How can a small helical protein grip a surface where acidic side chains lie among aromatic rings? Charged groups need water or a polar partner, while rings tend to seek cover. This site belongs to a multi-sensor hybrid histidine kinase from Thermaceae. All structures here are predicted, and every verdict on binding is computed from them rather than measured.

Target sequence: MSTKAQIVVEDLEAIKLYKHCDGYPAGVLPVLEPCVEAFLQRRGWDPEYLLARLVMAFGLAEEPQRQTGFLGYGLSGEWYADIEWIYRVRRDGSIEVRRTKESWWDAPEDEPWERHARLLTGEEVAEWQKAHRAEEERKAMRAFYGLEEEV

Starting 90-residue minibinder: QSIEELGQELVDLVDQYMQSPEAAARVKELIRQLETGKATNAELNAMFKEIFRLVDENTPEEFSHLVGKAVNRFRRPVKRQLRERQARAQ

Each trial alters the incumbent, the best design so far. Mutated residues always belong to the binder, and the partners they contact belong to the target.

## Trial 1: Position 75

Arg75, in helix 4, rests against Ala81 and hydrogen-bonds to the Trp105 backbone. Does changing Arg75 to Tyr make the binder less sticky?

No, it is predicted to become stickier, and this variant becomes the incumbent. Tyrosine keeps both contacts and also packs against Trp105, so added aromatic contact probably explains the gain.

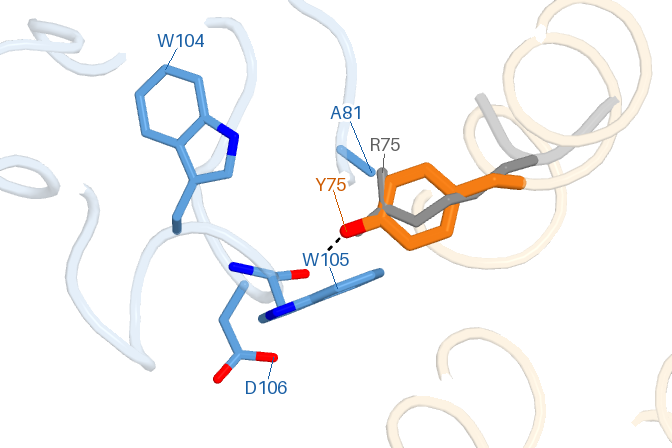
Arg75 to Tyr, with the old side chain gray, the new one orange, and target residues Ala81, Trp104, Trp105 and Asp106 blue. These views use one predicted model apiece and draw its polar contacts as dashes; the text goes by what most predictions agree on, which may be fewer bonds.

## Trial 2: Positions 49 and 79

Lys49, in helix 3, forms a salt bridge with Glu102 and lies against Trp105. Lys79, in helix 4, pairs with Asp106 and hydrogen-bonds to the Trp105 backbone. Would Lys49 to Arg with Lys79 to Glu be an upgrade?

No, it is a large predicted downgrade. The binder cannot be placed reliably, so its new contacts are unknown. Repulsion between Glu79 and the target's Asp106 is plausible, though Arg49 may contribute.

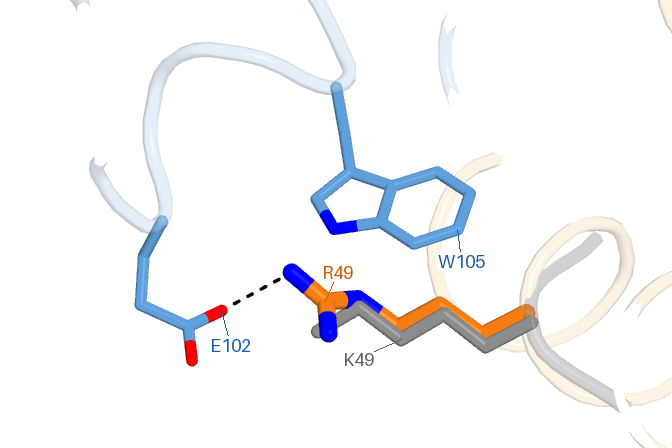
Lys49 to Arg, with target residues Glu102 and Trp105.

## Trial 3: Positions 56 and 76

Asp56, in helix 3, touches Met1, bonds to the Ser2 backbone and pairs with Lys4. Arg76, in helix 4, grazes Glu109. What do Asp56 to His and Arg76 to His do?

They impair predicted binding. His56 keeps only Met1, while His76 meets Glu78 and bonds to the Trp79 backbone. Losing the aspartate's polar contacts may outweigh those additions.

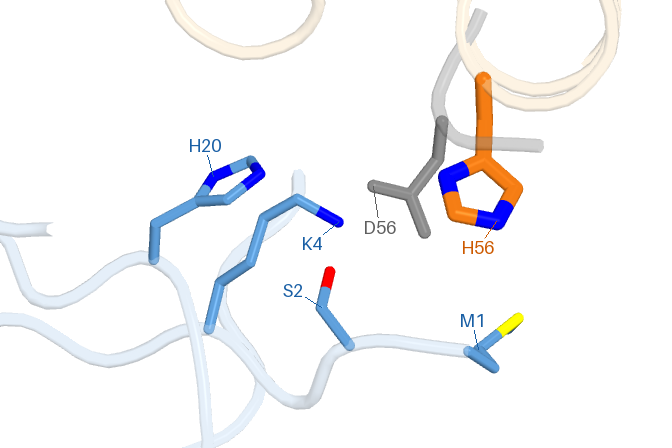
Asp56 to His, with target residues Met1, Ser2, Lys4 and His20.

## Trial 4: Positions 48, 49 and 65

Phe48 brushes Trp105, next to Lys49 and its bridge to Glu102. His65, in helix 4, skims Tyr18 and His20. With Phe48 to Leu, Lys49 to Leu and His65 to Tyr, is the binder less sticky?

Yes, much less, by prediction. Leu48 loses contact, Leu49 keeps only Trp105, and Tyr65 meets His20 and Phe70. The binder's Lys79 also loses its backbone bond. The missing Glu102 bridge is one likely cause.

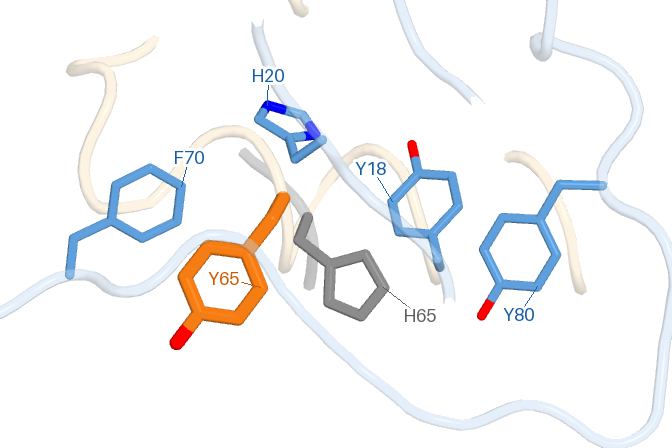
His65 to Tyr, with target residues Tyr18, His20, Phe70 and Tyr80.

## Trial 5: Positions 65 and 72

Asn72, in helix 4, touches Tyr80 and hydrogen-bonds to Asp82 and the Ala81 backbone, while His65 just reaches Tyr18 and His20. Would His65 to Phe with Asn72 to Trp be an upgrade?

No, modelled binding falls steeply. Phe65 meets Tyr18, His20 and Phe70, and Trp72 covers Tyr80 and Ala81 without either hydrogen bond. Extra packing seems a poor substitute for those bonds.

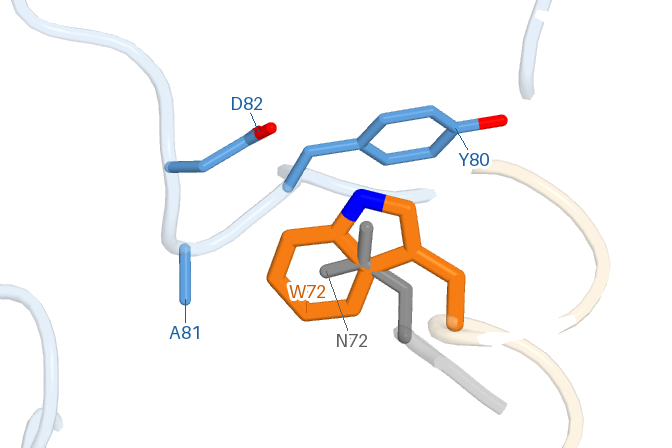
Asn72 to Trp, with target residues Tyr80, Ala81 and Asp82.

## Trial 6: Positions 72 and 76

Asn72 bonds to Ala81 and Asp82, whereas Arg76 hardly reaches Glu109. How do Asn72 to Arg and Arg76 to Trp affect binding?

They are predicted to impair it. Arg72 keeps Tyr80 and forms a salt bridge with Asp82, but loses the backbone bond. Trp76 settles against Ala81, which the binder's Phe52 no longer touches. Disruption around the target's Ala81 may be responsible.

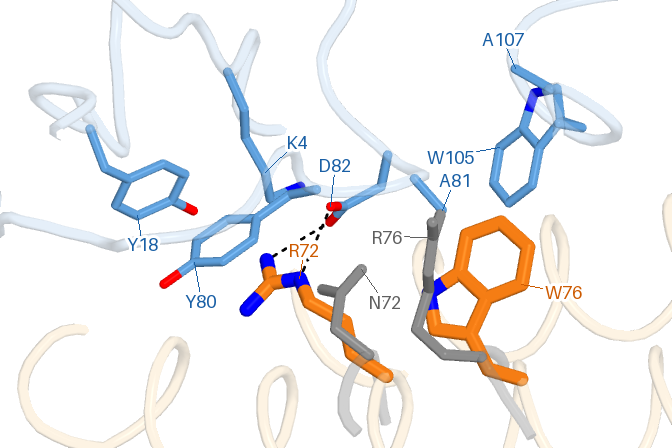
Asn72 to Arg and Arg76 to Trp, with target residues including Tyr80, Ala81 and Asp82.

## Trial 7: Positions 38 and 49

Lys38, in a loop, has no lasting partner, while Lys49 engages Glu102 and Trp105. Do Lys38 to Glu and Lys49 to Asp make the binder less sticky?

Yes, far less in the prediction. Neither new residue holds a contact. Aspartate is probably too short to cover Trp105, and both charge reversals may be unwelcome near an acidic surface.

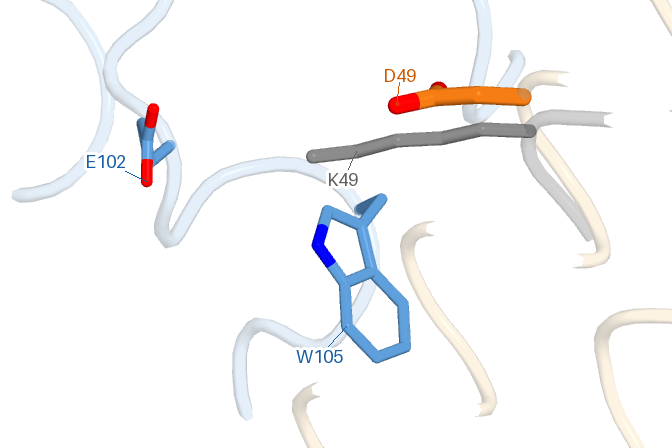
Lys49 to Asp, with target residues Glu102 and Trp105.

## Trial 8: Positions 69 and 79

In helix 4, Lys69 grazes Tyr80, and Lys79 holds Asp106 and the Trp105 backbone. Would Lys69 to His with Lys79 to Asn be an upgrade?

No, it is a major computed downgrade. His69 packs against and bonds to Tyr80, but Asn79 merely brushes Trp105. Losing the long, positive side chain at 79 likely dominates.

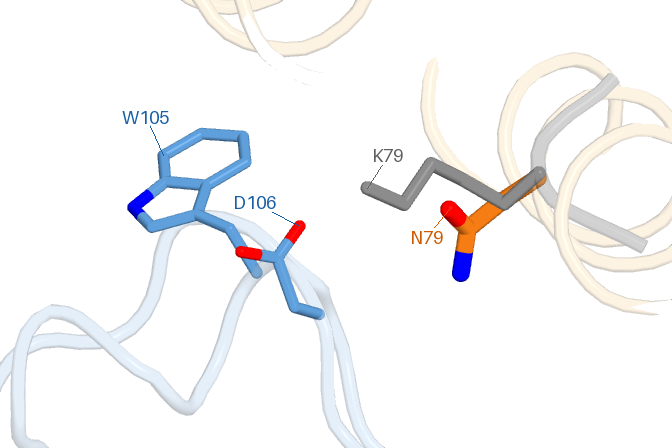
Lys79 to Asn, with target residues Trp105 and Asp106.

## Trial 9: Positions 53 and 79

Arg53, in helix 3, leans on Met1, and Lys79 pairs with Asp106. What do Arg53 to Gly and Lys79 to Gly do?

They severely impair predicted binding. Neither glycine keeps a contact, and the binder's Arg83 leaves the target's Pro108. Besides removing side chains, glycine may loosen both helices.

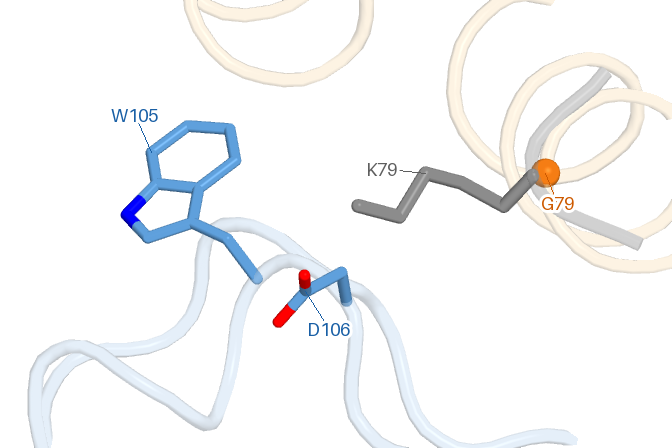
Lys79 to Gly, with target residues Trp105 and Asp106.

## Trial 10: Position 30

Leu30, in helix 2, makes no consistent target contact. Does Leu30 to Met make the binder less sticky?

No, it is predicted to be about equally sticky, so the incumbent stays. Met30 also lacks a partner, and a new bridge from the binder's Arg76 to Glu78 brings no evident benefit.

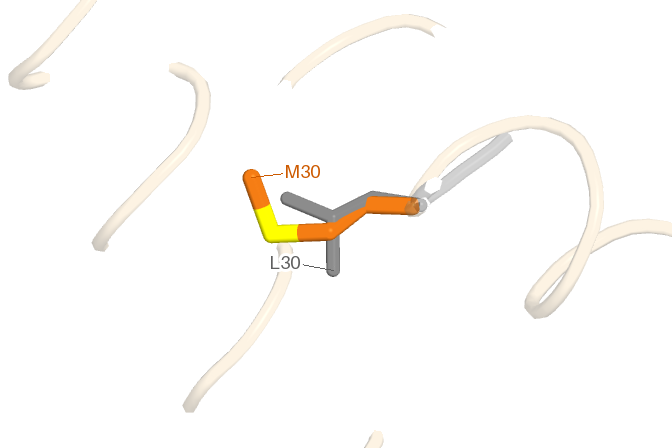
Leu30 to Met, with no target residue close enough to draw.

## Trial 11: Positions 52 and 62

Phe52, in helix 3, nestles against Ala81, Asp82 and Trp105, and loop residue Glu62 touches Phe70. Would Phe52 to Lys with Glu62 to Val be an upgrade?

No, expected binding drops sharply. Val62 keeps Phe70. Lys52 retains Trp105 and pairs with Asp82 but leaves Ala81, and the binder's Asn72 loses both hydrogen bonds. A salt bridge apparently cannot replace the ring's fit.

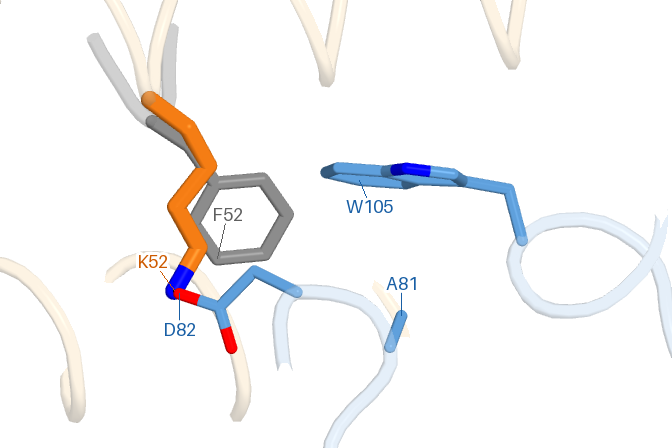
Phe52 to Lys, with target residues Ala81, Asp82 and Trp105.

## Trial 12: Positions 29 and 61

Glu29, in helix 2, has no regular partner, and loop residue Glu61 skims Cys21, Arg66 and Phe70. What do Glu29 to Ala and Glu61 to Phe do?

They enhance predicted binding, and both enter the incumbent. Phe61 packs against His20, Cys21, Arg66 and Gly72, while Ala29 makes no contact. Elsewhere, the binder's Arg76 gains a bridge to Glu78 and its Asn72 loses the Asp82 bond. The ring is the likelier contributor, although it is never tested alone.

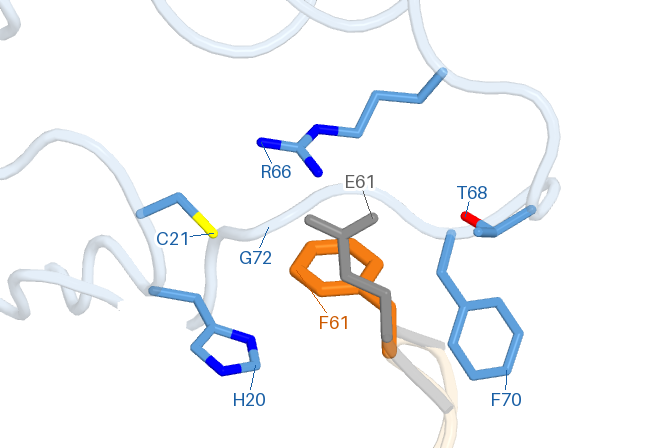
Glu61 to Phe, with target residues including His20, Cys21, Arg66 and Gly72.

## Trial 13: Position 40

Thr40 sits in a loop without a stable target contact. Does Thr40 to Ser make the binder less sticky?

No, computed stickiness is about the same, and the incumbent stays. Serine is chemically similar and likewise has no partner, which probably explains the result.

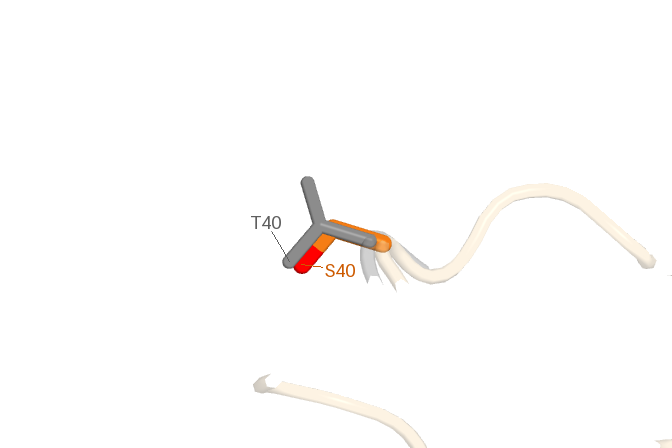
Thr40 to Ser, with no target residue close enough to draw.

## Trial 14: Positions 41, 52 and 72

Asn41, in helix 3, bonds to Asp106; Phe52 touches Ala81, Asp82 and Trp105; and Asn72 engages Tyr80 and Ala81. Would Asn41 to Ser, Phe52 to Tyr and Asn72 to Gln be an upgrade?

No, they are a predicted downgrade. Tyr52 and Gln72 keep their partners, and Gln72 adds a bond to the Trp79 backbone, but Ser41 only grazes Asp106. That lost hydrogen bond, or the cost of burying tyrosine's hydroxyl, could be responsible.

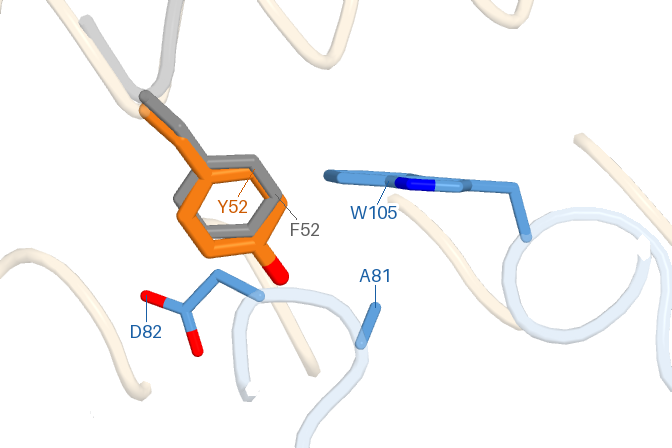
Phe52 to Tyr, with target residues Ala81, Asp82 and Trp105.

## Trial 15: Positions 49, 65 and 79

Lys49 and Lys79 pair with Glu102 and Asp106 respectively, and His65 now rests on Tyr18 and Tyr80. With Lys49 to Tyr, His65 to Tyr and Lys79 to Tyr, is the binder less sticky?

Yes, far less, as modelled. Tyr49 touches Met1 and Trp105, Tyr65 touches Tyr18 and bonds to Tyr80, and Tyr79 meets Trp105 and Asp106. Both salt bridges vanish, as does the bond from the binder's Asn45 to Asp106, suggesting that rings serve these acids poorly.

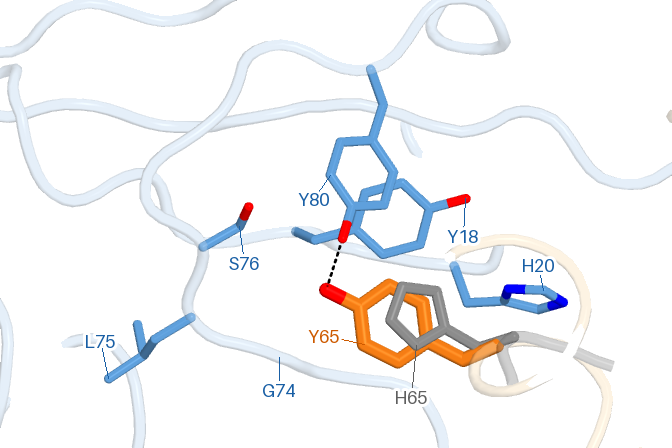
His65 to Tyr, with target residues including Tyr18, His20 and Tyr80.

## Trial 16: Positions 30, 44 and 77

Leu30, Leu44 and Pro77, in helices 2, 3 and 4, have no persistent target contacts. What do Leu30 to Met, Leu44 to Gln and Pro77 to Ala do?

They enhance predicted binding, and all are carried forward. None gains a contact itself, but the binder's Asn45 and Phe48 now pack against Trp105, its Asp56 bonds to His20, and its Arg76 leaves Glu78. Met30 alone makes little difference in trial 10. Removing proline may regularize helix 4, though the contacts do not establish the cause.

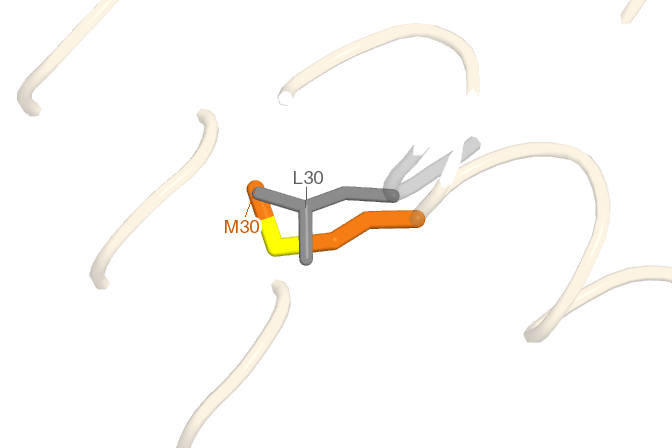
Leu30 to Met, with no target residue near enough to show.

## Trial 17: Positions 69, 79 and 83

Along helix 4, Lys69 brushes Tyr80, Lys79 now lies against Asp106 and Ala107, and Arg83 bonds to the backbones of those two residues. Do Lys69 to Val, Lys79 to Leu and Arg83 to Met make the binder less sticky?

Yes, predicted binding is much weaker. Val69 touches Tyr80, Leu79 touches Asp106 and Met83 touches Pro108, but the backbone bonds disappear and packing around the target's Trp105 thins. This acidic stretch probably needs positive hydrogen-bond donors.

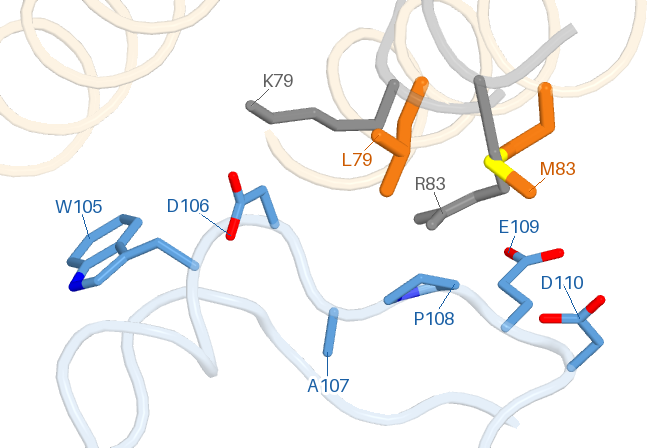
Arg83 to Met and Lys79 to Leu, with target residues Trp105 through Asp110.

## What the target wants

The best design comes from trial 16 and is predicted to bind far better than the start. It carries Glu29 to Ala, Leu30 to Met, Leu44 to Gln, Glu61 to Phe, Arg75 to Tyr and Pro77 to Ala.

Final sequence: QSIEELGQELVDLVDQYMQSPEAAARVKAMIRQLETGKATNAEQNAMFKEIFRLVDENTPFEFSHLVGKAVNRFYRAVKRQLRERQARAQ

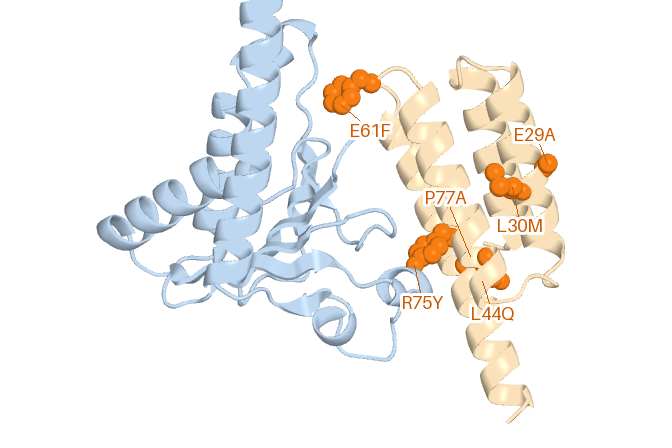
The final complex, with the target pale blue, the binder pale orange and side chains that differ from the start as orange spheres.

The predictions favor aromatic binder residues at 52 and 75, against the target's Ala81 and Trp105, and at 61, beside its His20 and Cys21. Around these they favor long, positive side chains: Lys49 for Glu102, and Lys79 and Arg83 for the Asp106 region. They also favor keeping the binder's polar links, from Asn41 and Asn45 to Asp106, from Asp56 to Lys4, and from Asn72 to the Ala81 backbone. Only the benefit of Tyr75 is isolated; the rest is inferred from combined mutations and contacts.

The predictions disfavor combinations that neutralize or reverse the charge at binder positions 49 and 79, put lysine at 52, or enlarge 72. Rings appear most useful where they add packing while preserving the hydrogen bonds and salt bridges that the position already supplies.